Designing a minibinder against a plant thioredoxin

The target was a flowering-plant thioredoxin: MGANFSMVESESGPSRVVIDFSATWCGPCQFIEPTFKELSSKYTNVDFVKIDVDELEAVAQEFAVEAMPTFIFVKKGKVVDKVVGARKDELQTKIEKHRT

The starting binder was an 89-residue miniprotein: EKKILATISRNNGELIEMRVEKDKDGNEHLIIDVGGKIIDYSMEFSPSQLARILLKLIAYRDKSDEEVIEAIEEEIEEIEEEAEEEEEQ

Predicted complex (target, then binder):
Amino acid sequence: MGANFSMVESESGPSRVVIDFSATWCGPCQFIEPTFKELSSKYTNVDFVKIDVDELEAVAQEFAVEAMPTFIFVKKGKVVDKVVGARKDELQTKIEKHRT
Amino acid sequence: EKKILATISRNNGELIEMRVEKDKDGNEHLIIDVGGKIIDYSMEFSPSQLARILLKLIAYRDKSDEEVIEAIEEEIEEIEEEAEEEEEQ
Repeated sequence: MGANFSMVESESGPSRVVIDFSATWCGPCQFIEPTFKELSSKYTNVDFVKIDVDELEAVAQEFAVEAMPTFIFVKKGKVVDKVVGARKDELQTKIEKHRT
Repeated sequence: EKKILATISRNNGELIEMRVEKDKDGNEHLIIDVGGKIIDYSMEFSPSQLARILLKLIAYRDKSDEEVIEAIEEEIEEIEEEAEEEEEQ
């Protein structure tokens, strides 16, 4: 099954979205959460979405999320990258890579 | 008791928040907070229905508050119609 993520495009313009798939029981998710919030304030030309995978499992399945946290990078409706795990430096590096 | 399901950043610096709250009678409410404007639905939604609502919010996140609310109301109306159709069959 090919992934179709057109549904995450913004109706108002070009879409650069970082999606944080997390769960409240997830210690590593709690560890990186302050960093995610800080990055969301720094890169205002990128949209940030946080999704609780236990409550929105259908969305997590659509993006093939298997571990938490997972950060999915979507650009123009297509997945262009991901970060698996609470990897703060990799998260920032990939935000920088894809924010243009 | 409340449970935040998702948060979505908007280009105007505001957030859209999607959460579930239980009232004092134990009934679940879906709450959608669009920049401080609260939409409250006193019905339960399946995980797939919640996903549909969330994806609509994401798609409309940078539209006006009224456009976002209208899109959500339309999606929920469709969800209710589909639920009625399944019950009849």

In the starting model, the binder's first strand paired with the target strand running from Asp47 to Asp52. The binder's helix lay against target Val8, Ile51, Leu56 and Glu57, and the following loop reached Glu11 and Asp47. All structures and binding outcomes here were computed, and none was measured. Each round's swaps were made in the binder, starting from the best design so far and judged against it.

1. Glutamate went in place of Leu5 and threonine in place of Lys63. Leu5 had paired its backbone with target Asp52 and rested on Glu55, while Lys63 had touched Glu11. Predicted binding was far weaker, with no reliable bound arrangement. Added negative charge near the target's acids may have hurt, but either swap could have been responsible.

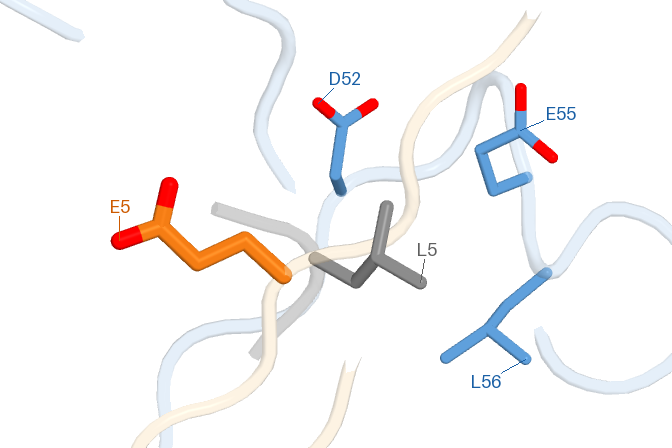
Glutamate in place of Leu5 near target Asp52, Glu55 and Leu56, with the old side chain gray, the new one orange and target residues blue. Each close-up shows one of several predicted models, with close polar atoms joined by dashes; the description keeps to bonds found in a majority of the models.

2. Alanine replaced Ser9, which had hydrogen-bonded to the backbone of target Phe48 through both its main chain and its hydroxyl. The swap was predicted to destabilize the complex severely, and the binder's placement became uncertain. Alanine probably gave up the hydroxyl's bond while offering nothing in return.

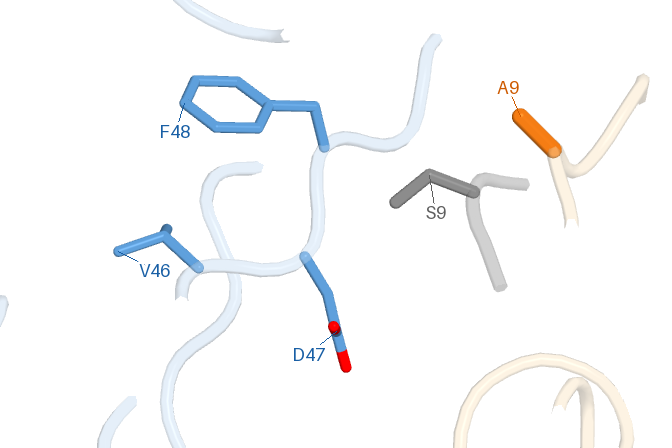
Alanine in place of Ser9, beside target Val46, Asp47 and Phe48.

3. Tyrosine was tried in place of Ala59, a helix residue that only grazed target Met7 and Glu9 through Glu11. This design was predicted to bind more weakly and could not be placed with confidence. The ring may have been hard to accommodate so near the target chain.

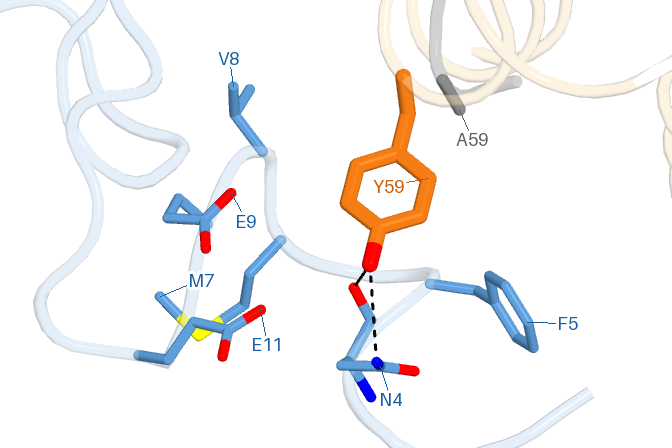
Tyrosine in place of Ala59, near target Met7, Val8, Glu9 and Glu11.

4. Valine went in place of the same lightly touching Ala59. The change was computed to be strongly unfavorable, again without a dependable complex. Size alone could not explain this, since valine is smaller than tyrosine; its branching next to the backbone may have suited the helix poorly.

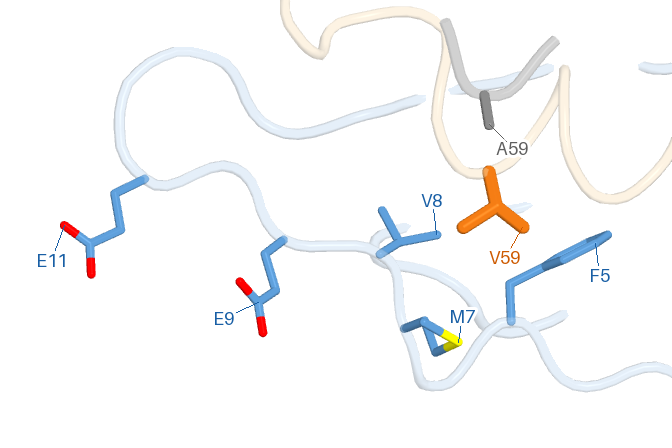
Valine in place of Ala59, near target Phe5, Met7, Val8 and Glu11.

5. Phenylalanine replaced Leu55, which had just brushed target Met7 and Val8 from the helix. The swap was predicted to stabilize the complex and was kept. The ring settled against target Met7, Val59 and Phe63, apparently filling a hydrophobic patch that leucine had left mostly uncovered.

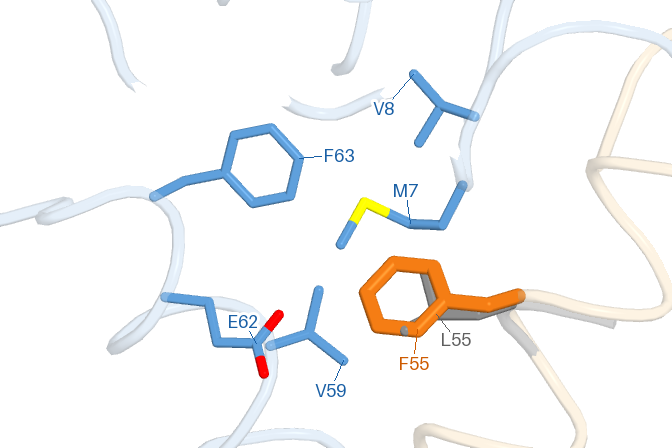
Phenylalanine in place of Leu55, among target Met7, Val8, Val59 and Phe63.

6. Arginine went in place of Lys3, which lay against target Glu55 near the start of the first strand. Predicted binding was stronger, and the swap was carried forward. Arginine kept that contact and added a salt bridge to Glu55. The charge was unchanged, so the gain probably came from the guanidinium group's reach and hydrogen-bonding geometry.

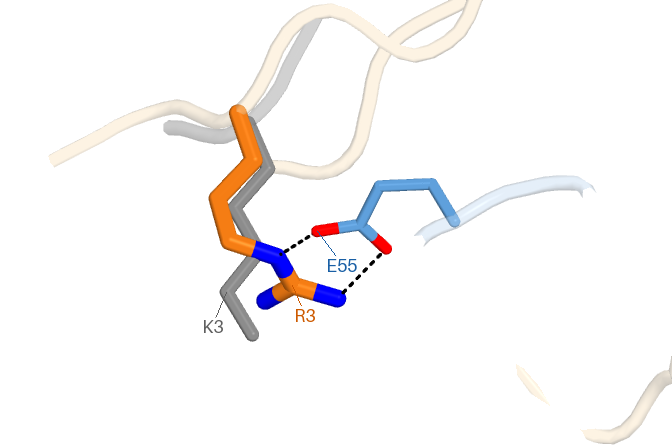
Arginine in place of Lys3, beside target Glu55.

7. Isoleucine replaced Leu54, a helix residue resting on target Ile51 and Val59. The design was predicted to bind more weakly. Isoleucine lost Ile51 and scarcely reached Val59; binder Ala6 also left Ile51, although Leu50 picked up target Leu56. With the two side chains equal in size, shape was the likely issue.

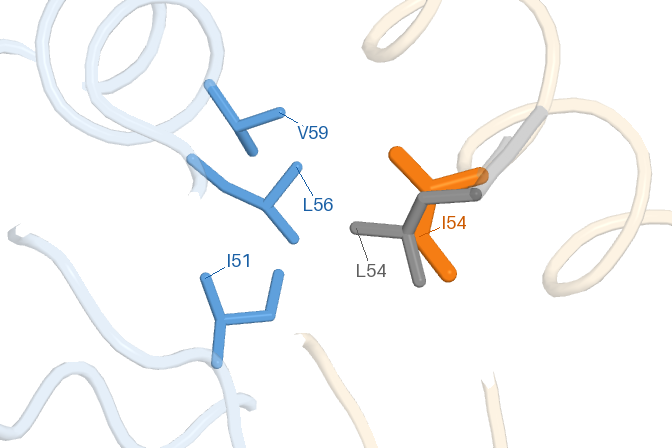
Isoleucine in place of Leu54, near target Ile51, Leu56 and Val59.

8. Lysine went in place of Pro47 and tryptophan in place of Ile58. The proline had touched target Glu57, and the isoleucine had sat on Val8 and Val49. Together the swaps were computed to be highly unfavorable, leaving no trustworthy binding mode. Tryptophan may have overfilled the space by the valines, though losing the proline could also have mattered.

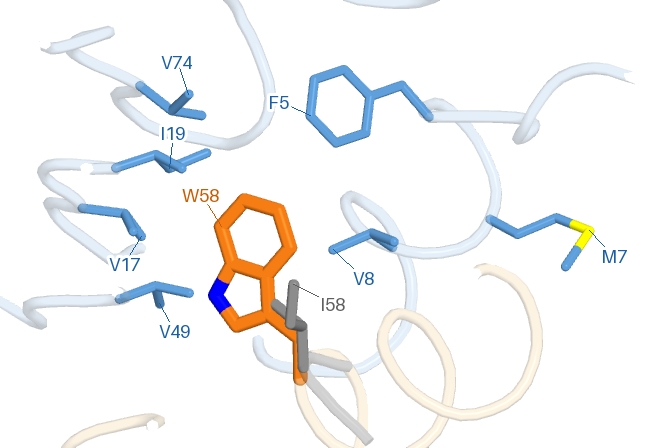
Tryptophan in place of Ile58, near target Met7, Val8, Val17 and Val49.

9. Tryptophan replaced Ser9, and arginine replaced Val20. Ser9 had bonded to and touched target Phe48, whereas Val20, on the second strand, had made no lasting target contact. The pair was predicted to bind more tightly, and both swaps were kept. Trp9 preserved the backbone pairing and spread over target Phe36, Lys37, Ser40, Phe48 and Lys50, plausibly making up for the missing hydroxyl. Arg20 formed a salt bridge with Glu55, and binder Asn11 gained a hydrogen bond to Asp47. This round could not divide the credit.

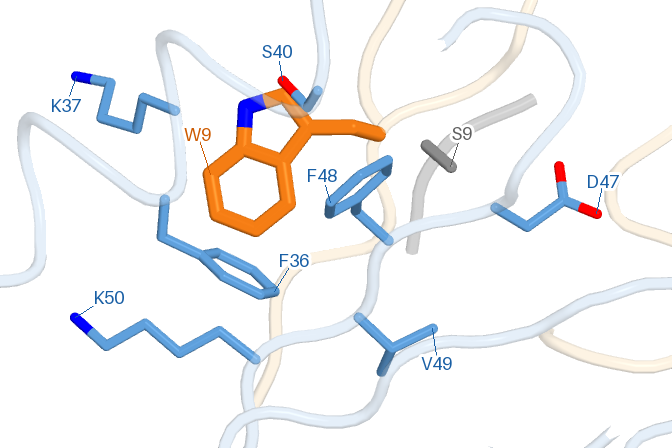
Tryptophan in place of Ser9, among target Phe36, Lys37, Ser40, Phe48 and Lys50.

10. Tyrosine went in place of Arg61. That loop arginine had formed a salt bridge with target Asp47, hydrogen-bonded to Ser15 and the Val8 backbone, and touched Ser10. Predicted binding was weaker. Tyrosine merely lay against Pro14 and Asp47, while binder Asn11, Ile58 and Asp62 lost contacts with target Asp47, Val8 and Ser10, respectively. The ring may have unsettled its neighbors.

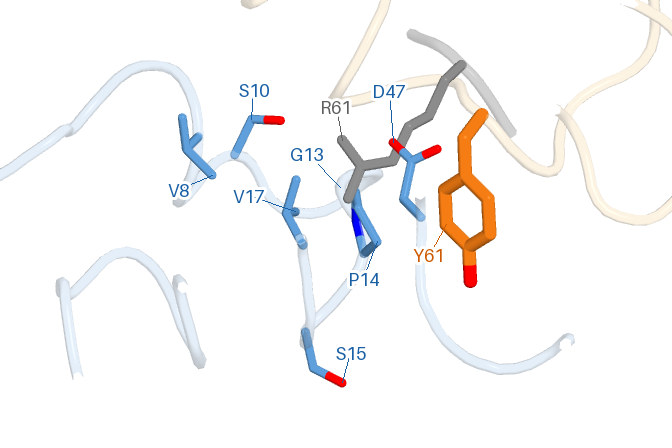
Tyrosine in place of Arg61, near target Ser10, Pro14, Ser15 and Asp47.

11. Glutamate replaced Ala59, whose backbone now bonded to target Glu11, and isoleucine replaced Arg61, with its polar links to Val8, Ser15 and Asp47. Predicted binding was essentially unchanged, and neither swap was kept. Glu59 touched target Val8, and Ile61 rested on Pro14 and Asp47. Binder Asn11 rearranged against Asp47, Phe55 traded Val8 for Glu62, and Ile58 left Val49, so gains and losses may have balanced.

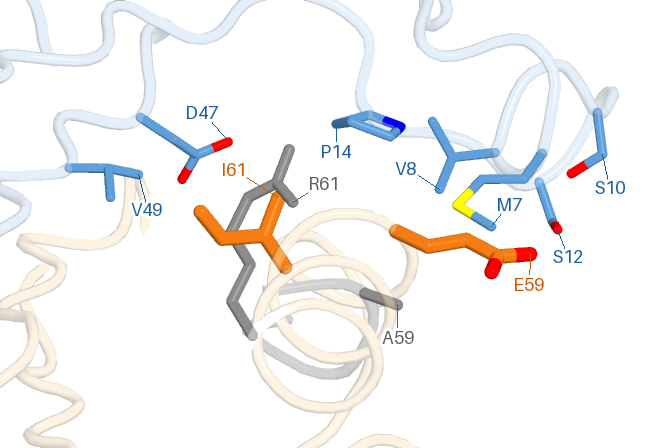
Isoleucine in place of Arg61 and glutamate in place of Ala59, near target Val8, Ser10, Pro14 and Asp47.

12. Glutamate alone went in place of Ala59, the backbone partner of target Glu11. This was predicted to destabilize the complex. The backbone bond shifted to target Met7, and binder Phe55 lost Val8, although Trp9 gained Val49. A longer side chain may have nudged the helix, but the contacts did not explain why it had been tolerated alongside Ile61.

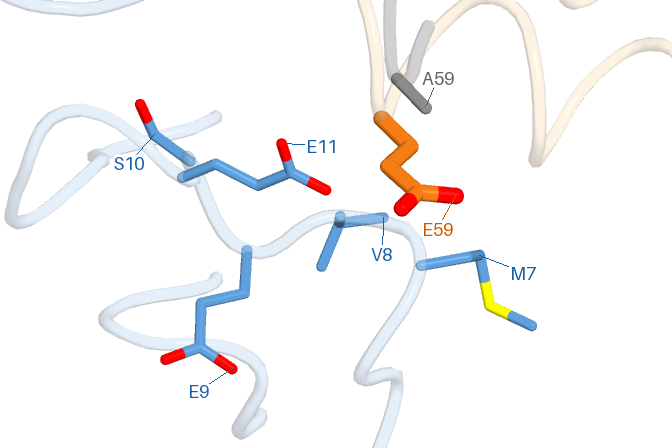
Glutamate in place of Ala59, along target Met7 through Glu11.

13. Threonine replaced Arg3, and lysine replaced Leu5. Arg3 had formed salt bridges with target Asp52 and Glu55; Leu5 had paired with Asp52 and rested on Glu55 and Leu56. The design was predicted to bind far more weakly, with no convincing placement. Removing the arginine and a nonpolar contact together probably loosened this end of the strand, though their shares were unknown.

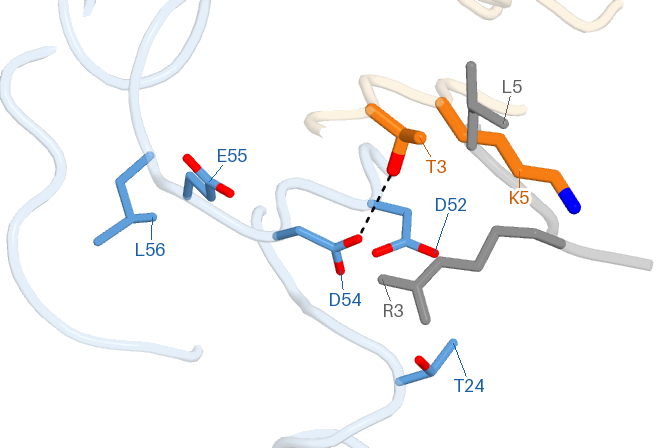
Lysine in place of Leu5 and threonine in place of Arg3, near target Asp52, Glu55 and Leu56.

14. Valine went in place of Ile8, which touched target Val49, and glutamate in place of Trp9, which covered the surface from Phe36 to Lys50. The combination was computed to be unfavorable. Valine still reached Val49. Glutamate bonded to Phe48 but gave up the broader packing and brought its charge close to Asp47, making it the likelier cause, although the swaps were not separated.

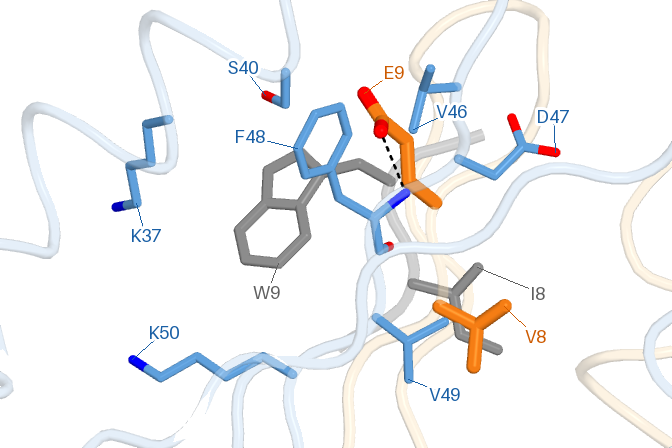
Glutamate in place of Trp9 and valine in place of Ile8, near target Lys37, Asp47, Phe48 and Val49.

15. Isoleucine alone replaced Arg61, the partner of target Val8, Ser10, Ser15 and Asp47. Predicted binding stayed about the same, and arginine was retained. Isoleucine lay on Pro14 and Asp47, and binder Asn11 gained contacts with Asn45 and Asp47, perhaps offsetting losses around Val8 and Ser10. The salt bridge thus appeared dispensable, so its loss alone was unlikely to explain the tyrosine result.

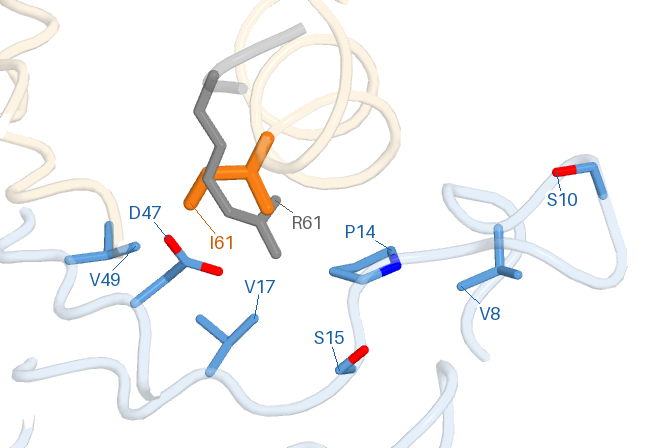
Isoleucine in place of Arg61, near target Ser10, Pro14, Ser15 and Asp47.

16. Glutamine went in place of Arg20, which had formed a salt bridge with target Glu55. The swap was predicted to destabilize the complex. Shorter and uncharged, glutamine hardly reached Glu55, suggesting that Arg20 made a contribution of its own.

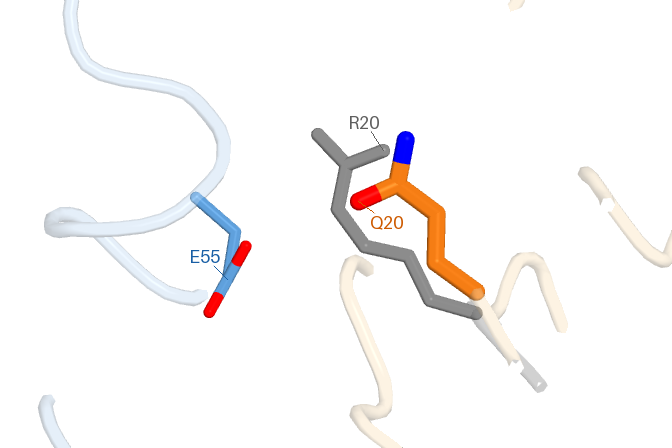
Glutamine in place of Arg20, beside target Glu55.

17. Isoleucine replaced Phe55, which sat against target Met7, Val8, Val59 and Phe63. Predicted binding was weaker. Isoleucine held only Met7, while binder Leu5 lost target Leu56 and Leu54 shifted from Val59 toward Leu56. Like leucine before it, isoleucine seemed too small to span this patch.

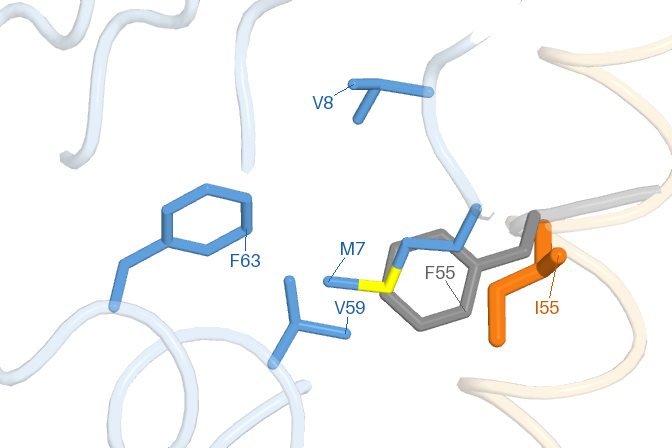
Isoleucine in place of Phe55, among target Met7, Val8, Val59 and Phe63.

The best design overall came from round 9 and carried Arg3, Trp9, Arg20 and Phe55. It had a confidently modelled interface and was predicted to bind far more tightly than the starting design.

Its sequence was: EKRILATIWRNNGELIEMRREKDKDGNEHLIIDVGGKIIDYSMEFSPSQLARILFKLIAYRDKSDEEVIEAIEEEIEEIEEEAEEEEEQ

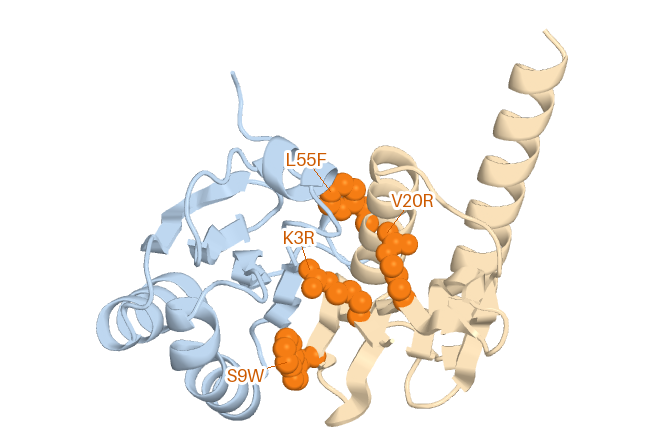
The final complex, with the target pale blue, the binder pale orange and the side chains that differ from the start as orange spheres.

For this target, the predictions favored a strand paired through binder positions 5, 7 and 9 with target Asp52, Lys50 and Phe48. The best design held tryptophan at 9, covering the surface by target Phe36 and Lys37, and arginines at 3 and 20, facing Glu55. On the helix, the predictions preferred an aromatic ring at 55 for the target's Met7, Val59 and Phe63 patch, leucine at 54 against Ile51, and a small alanine at 59. Position 61 accepted arginine or isoleucine despite their different contacts.

The predictions argued against alanine at 9, glutamine at 20, isoleucine at 54 or 55, larger residues at 59 on their own, and tyrosine at 61. Charged residues at 5, glutamate at 9 and tryptophan at 58 also looked worth avoiding, though each was tested only alongside another swap.